# Swapping residues in a minibinder against a GIY-YIG nuclease family protein

The target was a GIY-YIG nuclease family protein from Hyphomicrobiales.

Target sequence: MARLNNGDDGADGRPSAPYLRLAYVRGQTMKHSGLTGPFPLTFEGIEDAVKGGSPGVYALGSKDLQGRFAIMSLGRSDADIKERLRECIGAGTHFKFDYFQSEREAFERECELFHDIRPPGNFVHPGRPKGTTLRCPRCRIFGQQP

Starting binder: SEEEEIQRKVSAIAVRVATEMAARYPIERPVRRDVTVTIEVEGRPVPVELTVTLAPAGPDPDLVKVNYRYRILPAGELQ

Folding the sequences together gives this model.
């Protein structure tokens, strides 16, 4: 309780324990993704909404009957978010996304969303951009950091 | 590893279950579904009890929060 962060110290490898944190998840309005959308996860939806050539972060999922977005997984592209989203067709019905100016910013934002939302489809921590020593802003998975 | 394969397969099932739940109802209040499934891990059947919960993400009017947990059942509970 003293910590509002996740409790995944890596010691258990056990099932996720999201129920243990529901009380303070409400206080963590960080569940607002800040991403743009949702858009249909189709060739046409991607063509209409997304420009190529930029790093970015995305969320995949589906809408409920009221049109609210249920986030099922998160990801990023270090180079071209449009190309990455095309590869994701079939992994959900809709997506949200935003552009970032660099692979570092995209990676750090993906990490923040991963820890804040803990989507059911992300069973492993985001990987670092290739060839970098970036660290997660929320946990110590990458060695000497935090 | 065996644990990673279990986590991956359970994660995929949780996403499918959550997607079906979202497609059936507007999520205006928390909803829960319990599912018992048997997954194959390294050629062996592994029974799992999976609980999936969808709820409004209160402060964000456009978001549904999806959570799950699971428990590996002892072999004697394969009934």
């Amino acid at each position: 309780m003293a910590r509002l962060n996740n409790g995944d110290d890596g010691a258990d490898g056990r099932p996720s324990a999201p129920y243990l944190r529901l009380a303070y998840v409400r206080g963590q309005t960080m569940k607002h993704s800040g991403l743009t959308g949702p858009f249909p996860l189709t060739f046409e939806g991607i063509e209409d909404a997304v420009k190529g050539g930029s790093p970015g972060v995305y969320a995949l999922g589906s809408k409920d009957l009221q049109g609210r977005f249920a986030i099922m997984s998160l990801g990023r592209s270090d180079a071209d978010i449009k190309e990455r989203l095309r590869e994701c067709i079939g992994a959900g019905t809709h997506f949200k996304f935003d552009y970032f100016q660099s692979e570092r910013e995209a990676f750090e934002r993906e990490c923040e969303l991963f820890h804040d939302i803990r989507p059911p489809g992300n069973f492993v921590h985001p990987g670092r951009p290739k060839g970098t020593t970036l660290r997660c802003p929320r946990c110590r998975i990458f060695g000497q950091q935090p | 590893s065996e644990e990673e394969e279990i986590q991956r397969k359970v994660s995929a099932i949780a996403v499918r279950v959550a997607t079906e739940m979202a497609a059936r109802y507007p999520i205006e209040r928390p909803v829960r579904r319990d599912v018992t499934v048997t997954i194959e891990v390294e050629g062996r059947p592994v029974p799992v009890e999976l609980t999936v919960t969808l709820a409004p993400a209160g402060p964000d009017p456009d978001l549904v929060k999806v959570n799950y947990r699971y428990r590996i059942l002892p072999a004697g509970e394969l009934q």

Nothing was measured in a lab: every structure and outcome here is a computer prediction.

## 1. D62N

Asp62, in a binder loop, made a backbone-to-backbone hydrogen bond with the target's Phe69. Swapping it for asparagine brought a large predicted loss, and the mutant could not be placed reliably on the target. Asparagine can make the same backbone bond, so that contact does not explain the result. The negative charge may have mattered.

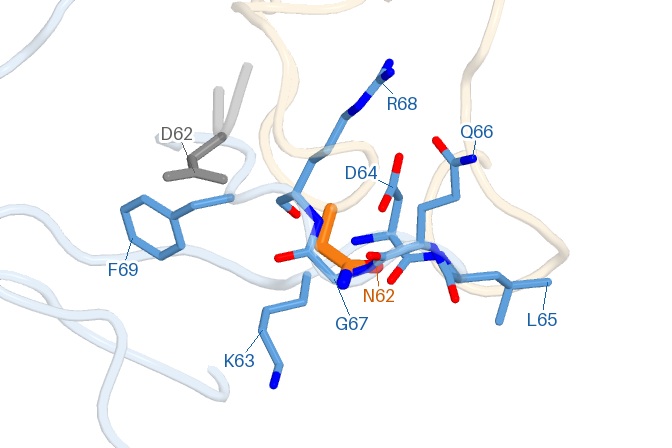
D62N overlaid on the parent's pose near target Arg68 and Phe69, with the old side chain gray, the new one orange and target residues blue. Throughout, dashed lines are the polar contacts of just the one model drawn; some don't hold up in repeat predictions, and the text doesn't count them.

## 2. V66W

Val66, on the binder's third strand, packed against target Met72 and Pro120. With tryptophan there, the predicted loss was large and no dependable binding arrangement emerged. Both residues are hydrophobic, but the double ring was probably too bulky for a space that suited valine.

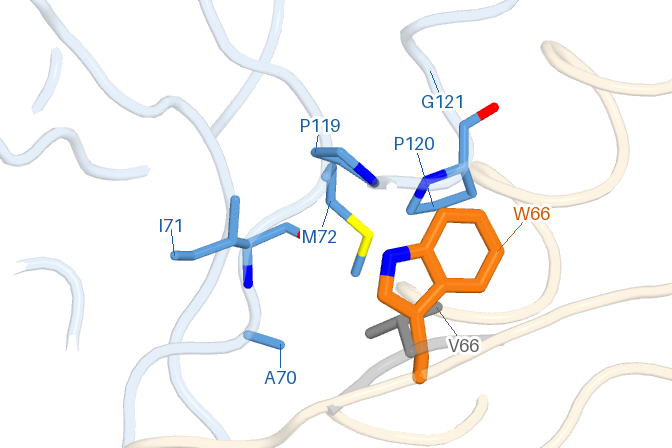
V66W on the parent's pose, with target Met72 and Pro120.

## 3. P61Q

The backbone of the binder's loop residue Pro61 hydrogen-bonded to target Arg68. Glutamine left the prediction essentially unchanged, and the parent sequence was kept. The binder shifted, with Gln61 only grazing target Lys31 and Arg68. Meanwhile, binder Asp62 formed a salt bridge with target Lys96, and binder Leu63 met target Ser33. These new contacts may have offset the lost bond.

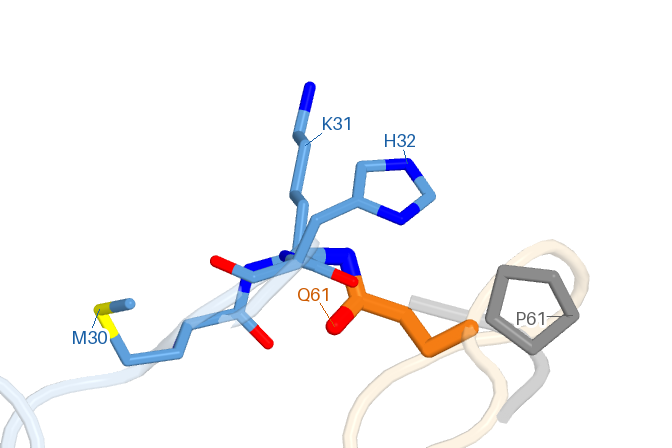
P61Q near target Lys31 and His32, with the old binder laid onto the new pose.

## 4. S11T

Ser11, in the binder's first helix, hydrogen-bonded to the backbone of target Pro120 and rested against Phe123. A large predicted loss followed the swap to threonine, with no trustworthy pose. Threonine keeps the hydroxyl but adds a methyl group, which may have crowded the target loop or turned the hydroxyl away from its partner.

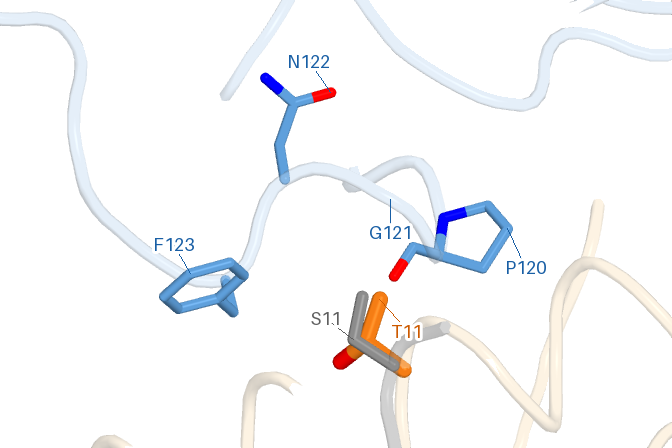
S11T on the parent's pose, beside target Pro120 and Phe123.

## 5. L63N and V64P

Both swaps fell on the binder's third strand. Leu63 packed against target Phe69 and Ile71, while Val64 lay against Arg68 and Ala70 and paired its backbone with Phe69. Together they produced a large predicted loss, leaving the binder's position uncertain. Proline has no backbone NH to donate and fits poorly in strands, so it may have broken the pairing. Asparagine also removed a hydrophobic surface, however, and neither swap was tested alone.

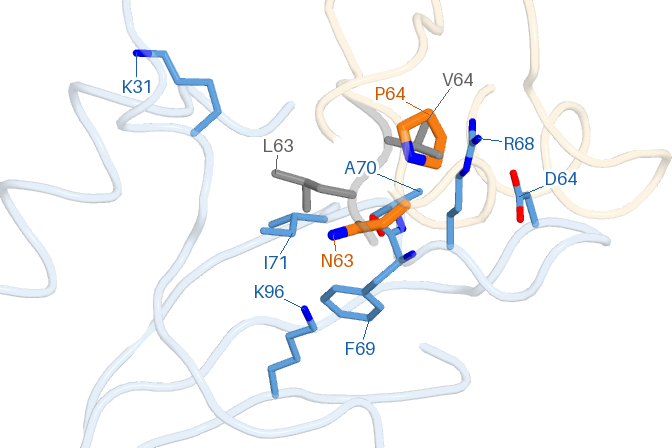
L63N and V64P on the parent's pose, facing target Arg68, Phe69, Ala70 and Ile71.

## 6. T19Y

Thr19, in the binder's first helix, only brushed target Ser62 and Met72. Tyrosine caused a large predicted loss, and the model settled on no convincing complex. A residue that contributes little contact can still have little room, and the aromatic ring may have held the helix away from the target.

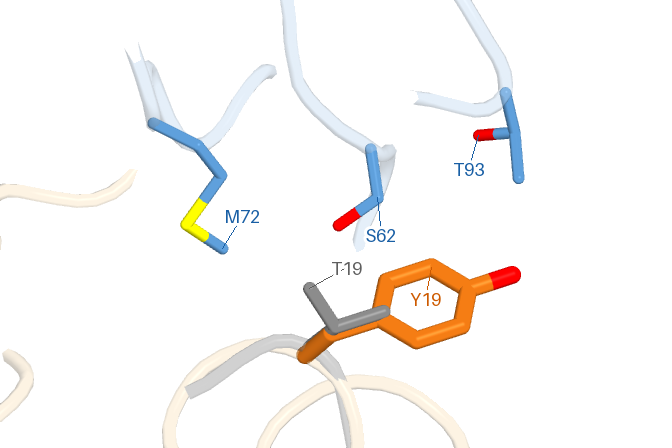
T19Y on the parent's pose, near target Ser62 and Met72.

## 7. Y68F

The binder's Tyr68, on the third strand, packed against target Pro120. This swap removed only its hydroxyl. The result was a large predicted loss, without a reliable pose. Phenylalanine should also stack well on proline, and the hydroxyl had no identified bond to the target, so the contacts leave this unexplained.

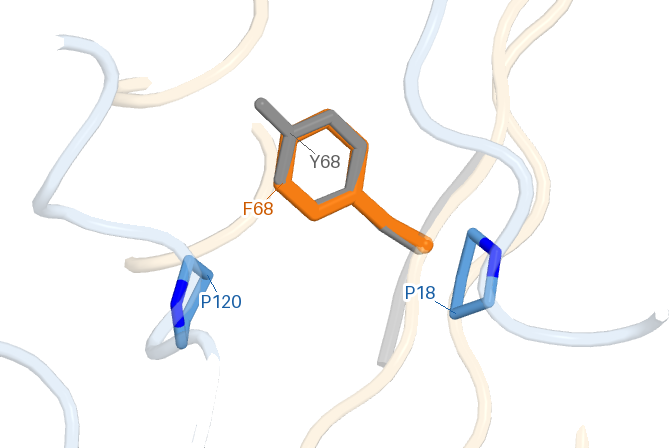
Y68F on the parent's pose, with target Pro18 and Pro120.

## 8. P26A

Pro26, in the loop after the binder's first helix, lay against target Leu65 and Gln66. Alanine delivered a large predicted gain, and this mutant became the parent sequence. The pose shifted: Ala26 kept only the Gln66 contact, but its binder neighbor Tyr25 gained a backbone-to-backbone hydrogen bond with target Leu65. Proline's ring restricts the backbone, so removing it probably let the two loops line up.

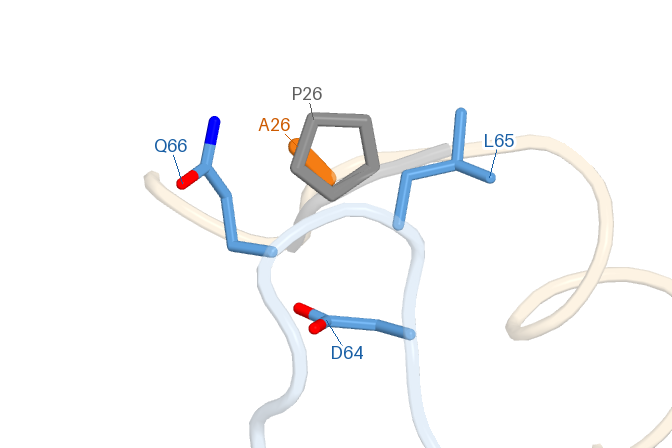
P26A beside target Leu65 and Gln66, with the old binder laid onto the new pose.

## 9. A22N and P59L

Ala22, in the binder's first helix, packed against target Asp64, while Pro59, in a binder loop, had no consistent contact in the new parent sequence. The pair gave a large predicted loss and could not be positioned with confidence. Asparagine may have been too big for a spot so close to the target, or leucine may have altered the loop. Their effects could not be separated.

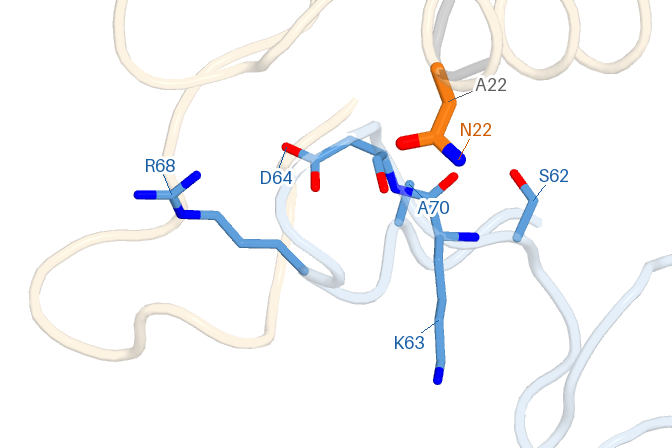
A22N on the parent's pose, near target Ser62, Asp64 and Arg68.

## 10. D60N

Asp60, in the same binder loop as Pro59, made only glancing contact with target His32. Replacing it with asparagine led to a large predicted loss, with no well-defined pose. So light a contact hardly accounts for this. As with D62N, the loop lost a negative charge, which may have helped attract it to basic target residues such as Lys96.

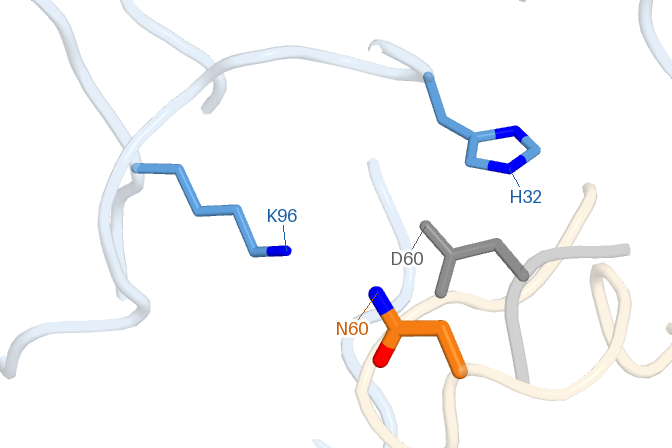
D60N on the parent's pose, with target His32 and Lys96.

## 11. Y25H and P59G

The binder's loop residue Tyr25 paired its backbone with target Leu65, whereas Pro59 had no lasting contact. This mutant earned a predicted gain, and both swaps entered the parent sequence. His25 kept the backbone bond, and Gly59 still had no regular partner. Elsewhere, binder Val64 added a backbone-to-backbone hydrogen bond with target Ile71, extending the strand pairing. A more flexible loop at Gly59 might have let the strand settle, but the credit cannot be assigned to either swap.

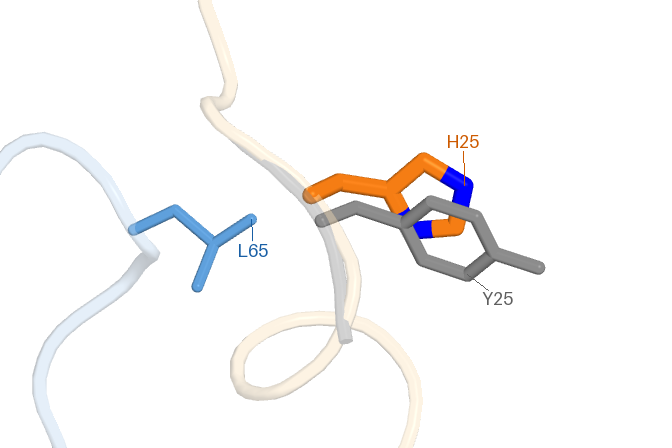
Y25H next to target Leu65.

## 12. L63E

Leu63, on the binder's third strand, packed against target Phe69 and Ile71. Glutamate brought a predicted gain and was carried into the parent sequence. Glu63 had a different set of target partners: it formed a salt bridge with Lys96, hydrogen-bonded to the side chain and backbone of Ser33, and packed against both residues and His32.

Binder Ala57 and Gly58 also reached target His32, by packing and a backbone hydrogen bond respectively, and binder Lys65 hydrogen-bonded to the backbone of target Ile117. The carboxylate probably suited this site because it could engage a positive charge and nearby hydrogen-bond donors, which leucine could not.

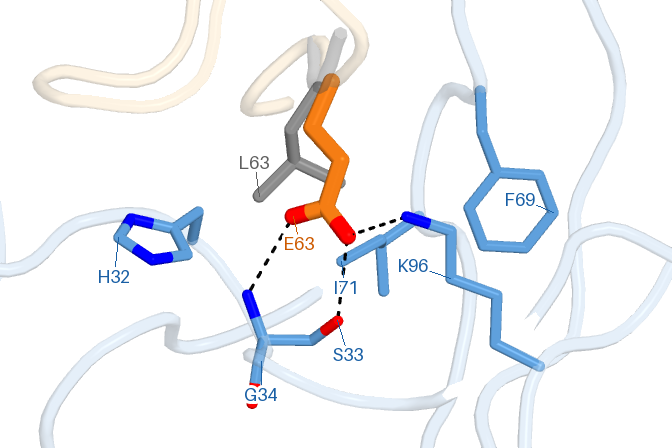
L63E among target His32, Ser33 and Lys96, with the old binder laid onto the new pose.

## 13. E4K

Glu4, near the start of the binder's first helix, just skimmed target Phe123. Reversing its charge made no real predicted difference, so the parent sequence stayed. Lys4 touched Phe123 just as lightly, suggesting that this position lay at the fringe of the interface.

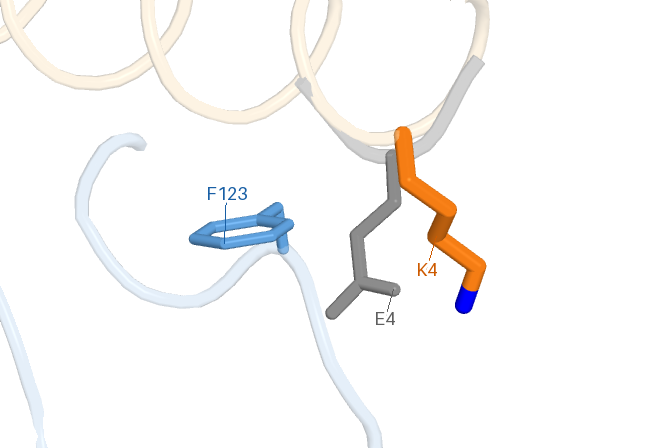
E4K near target Phe123.

## 14. R8Q and A18H

In the binder's first helix, Arg8 packed against target Phe123 and Ala18 against target Met72. The combined swaps ended in a large predicted loss. Gln8 hardly reached Phe123, while His18 kept Met72 and added a hydrogen bond to target Ser62. Binder Val66 picked up target Ala70, but binder Val15 lost target Pro120, and binder Ala57 and Gly58 lost target His32. Either the shorter glutamine or the bulkier histidine could have unsettled the helix, and the new bond was evidently not enough to compensate.

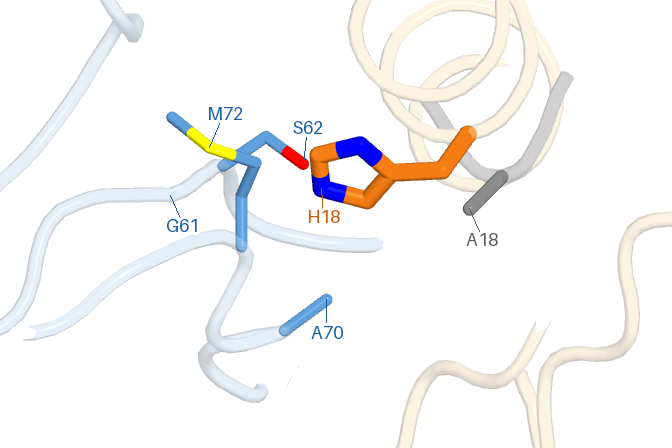
A18H with target Ser62, Ala70 and Met72.

## 15. V66L

The binder's strand residue Val66 still sat against target Met72 and Pro120. Leucine, just one carbon larger, gave a large predicted loss. Leu66 kept both partners, but the pose shifted. Its backbone bonded to target Gln28, binder Asn67 met target Gly27 and Gln28, and binder Glu28 touched target Gln66. In exchange, binder Val64 lost its pairing with target Ile71, and binder Ala57 and Gly58 left target His32. Taken with V66W, this suggests that extra bulk here displaced the strand.

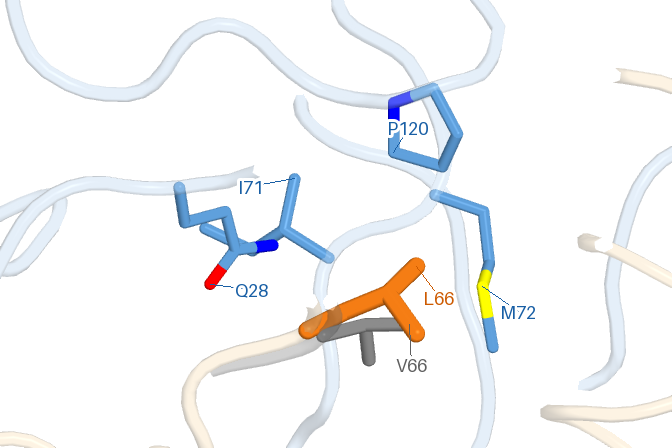
V66L near target Gln28, Met72 and Pro120, with the old binder laid onto the new pose.

## 16. S11R and I27L

The binder's helical Ser11 bonded to the backbone of target Pro120 and touched Phe123. Its loop residue Ile27 packed against target Asp64 and bonded to it through the backbone. For this pair the predicted loss was large. Leu27 preserved those contacts and added a backbone bond to target Arg68. Arg11 lay against target Pro120 and Gly121 without the hydrogen bond, while binder Arg8 lost target Phe123 and binder Gly58 lost its bond to target His32. Given S11T, the long arginine was the likelier cause, though it was not tested alone.

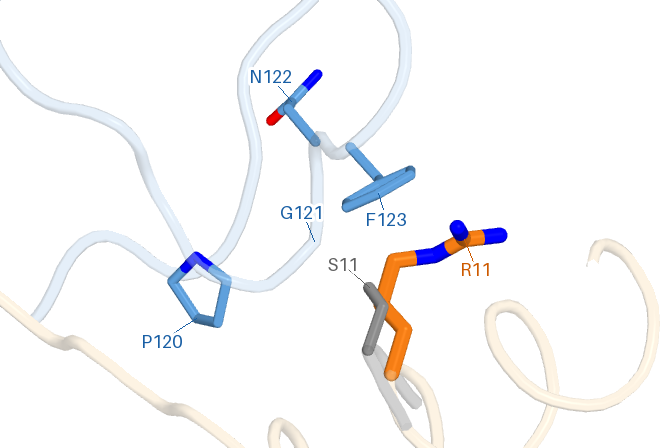
S11R beside target Pro120, Gly121 and Phe123.

## 17. S11D and V66L

This mutant changed two binder residues that met target Pro120: Ser11, which also touched Phe123, and Val66, which also touched Met72. It showed a large predicted loss. In a shifted pose, Asp11 merely packed against Pro120, a plausible result since a carboxylate cannot donate a hydrogen bond to a backbone carbonyl. Leu66 kept its partners, and binder Tyr70 met target Tyr24, but binder Ala57, Val64 and Lys65 lost their links to target His32, Ile71 and Ile117, respectively. V66L had already done comparable harm alone, so the share due to S11D was unclear.

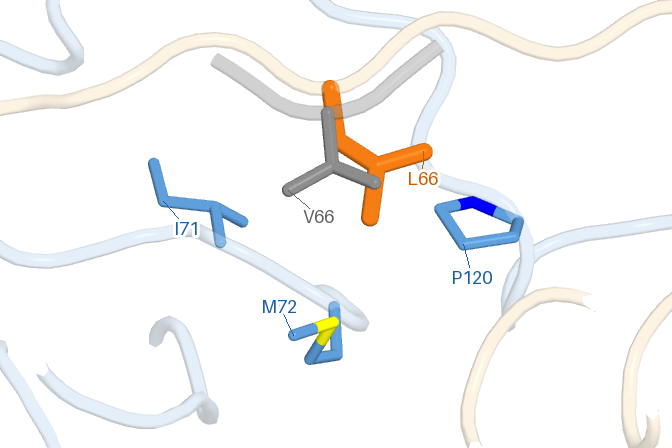
V66L with target Ile71, Met72 and Pro120, with the old binder laid onto the new pose.

## What this target wants from a binder

The best design came from mutant 12 and carried Y25H, P26A, P59G and L63E. It was a large predicted gain over the start, with a confidently modelled interface.

Final binder: SEEEEIQRKVSAIAVRVATEMAARHAIERPVRRDVTVTIEVEGRPVPVELTVTLAPAGGDPDEVKVNYRYRILPAGELQ

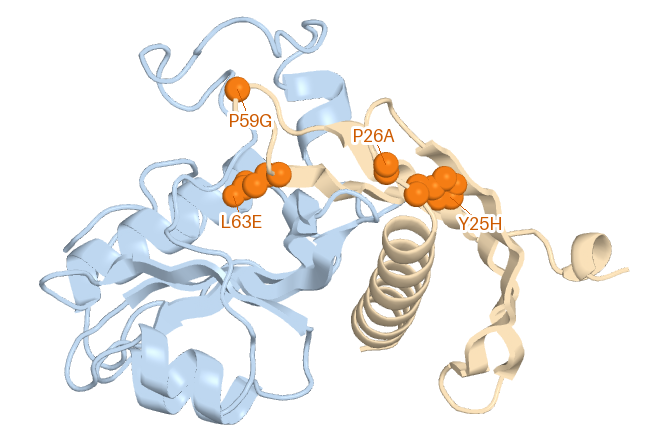
The final complex, with the target pale blue, the binder pale orange and side chains that differ from the start as orange spheres.

The predictions favored backbone pairing in two places: binder Asp62 and Val64 along target Phe69 and Ile71, and binder Ala22 and His25 against target Leu65. Alanine suited binder position 26 better than proline. At position 63, glutamate was preferred to leucine, reaching target Ser33 and Lys96.

Around target Met72, Pro120 and Phe123, the predictions favored a close fit. The binder supplied a small hydrogen-bond donor in Ser11, compact hydrophobic residues in Val15, Ala18 and Val66, a long side chain in Arg8 and an aromatic ring in Tyr68. Binder positions 4 and 61 each tolerated the swap tried.

The predictions argued against added bulk at binder positions 11, 19 and 66, against neutralizing Asp60 or Asp62, and against removing the hydroxyl of Tyr68. On the weaker evidence of paired swaps, they also disfavored proline in the pairing strand and larger residues at binder positions 18 and 22.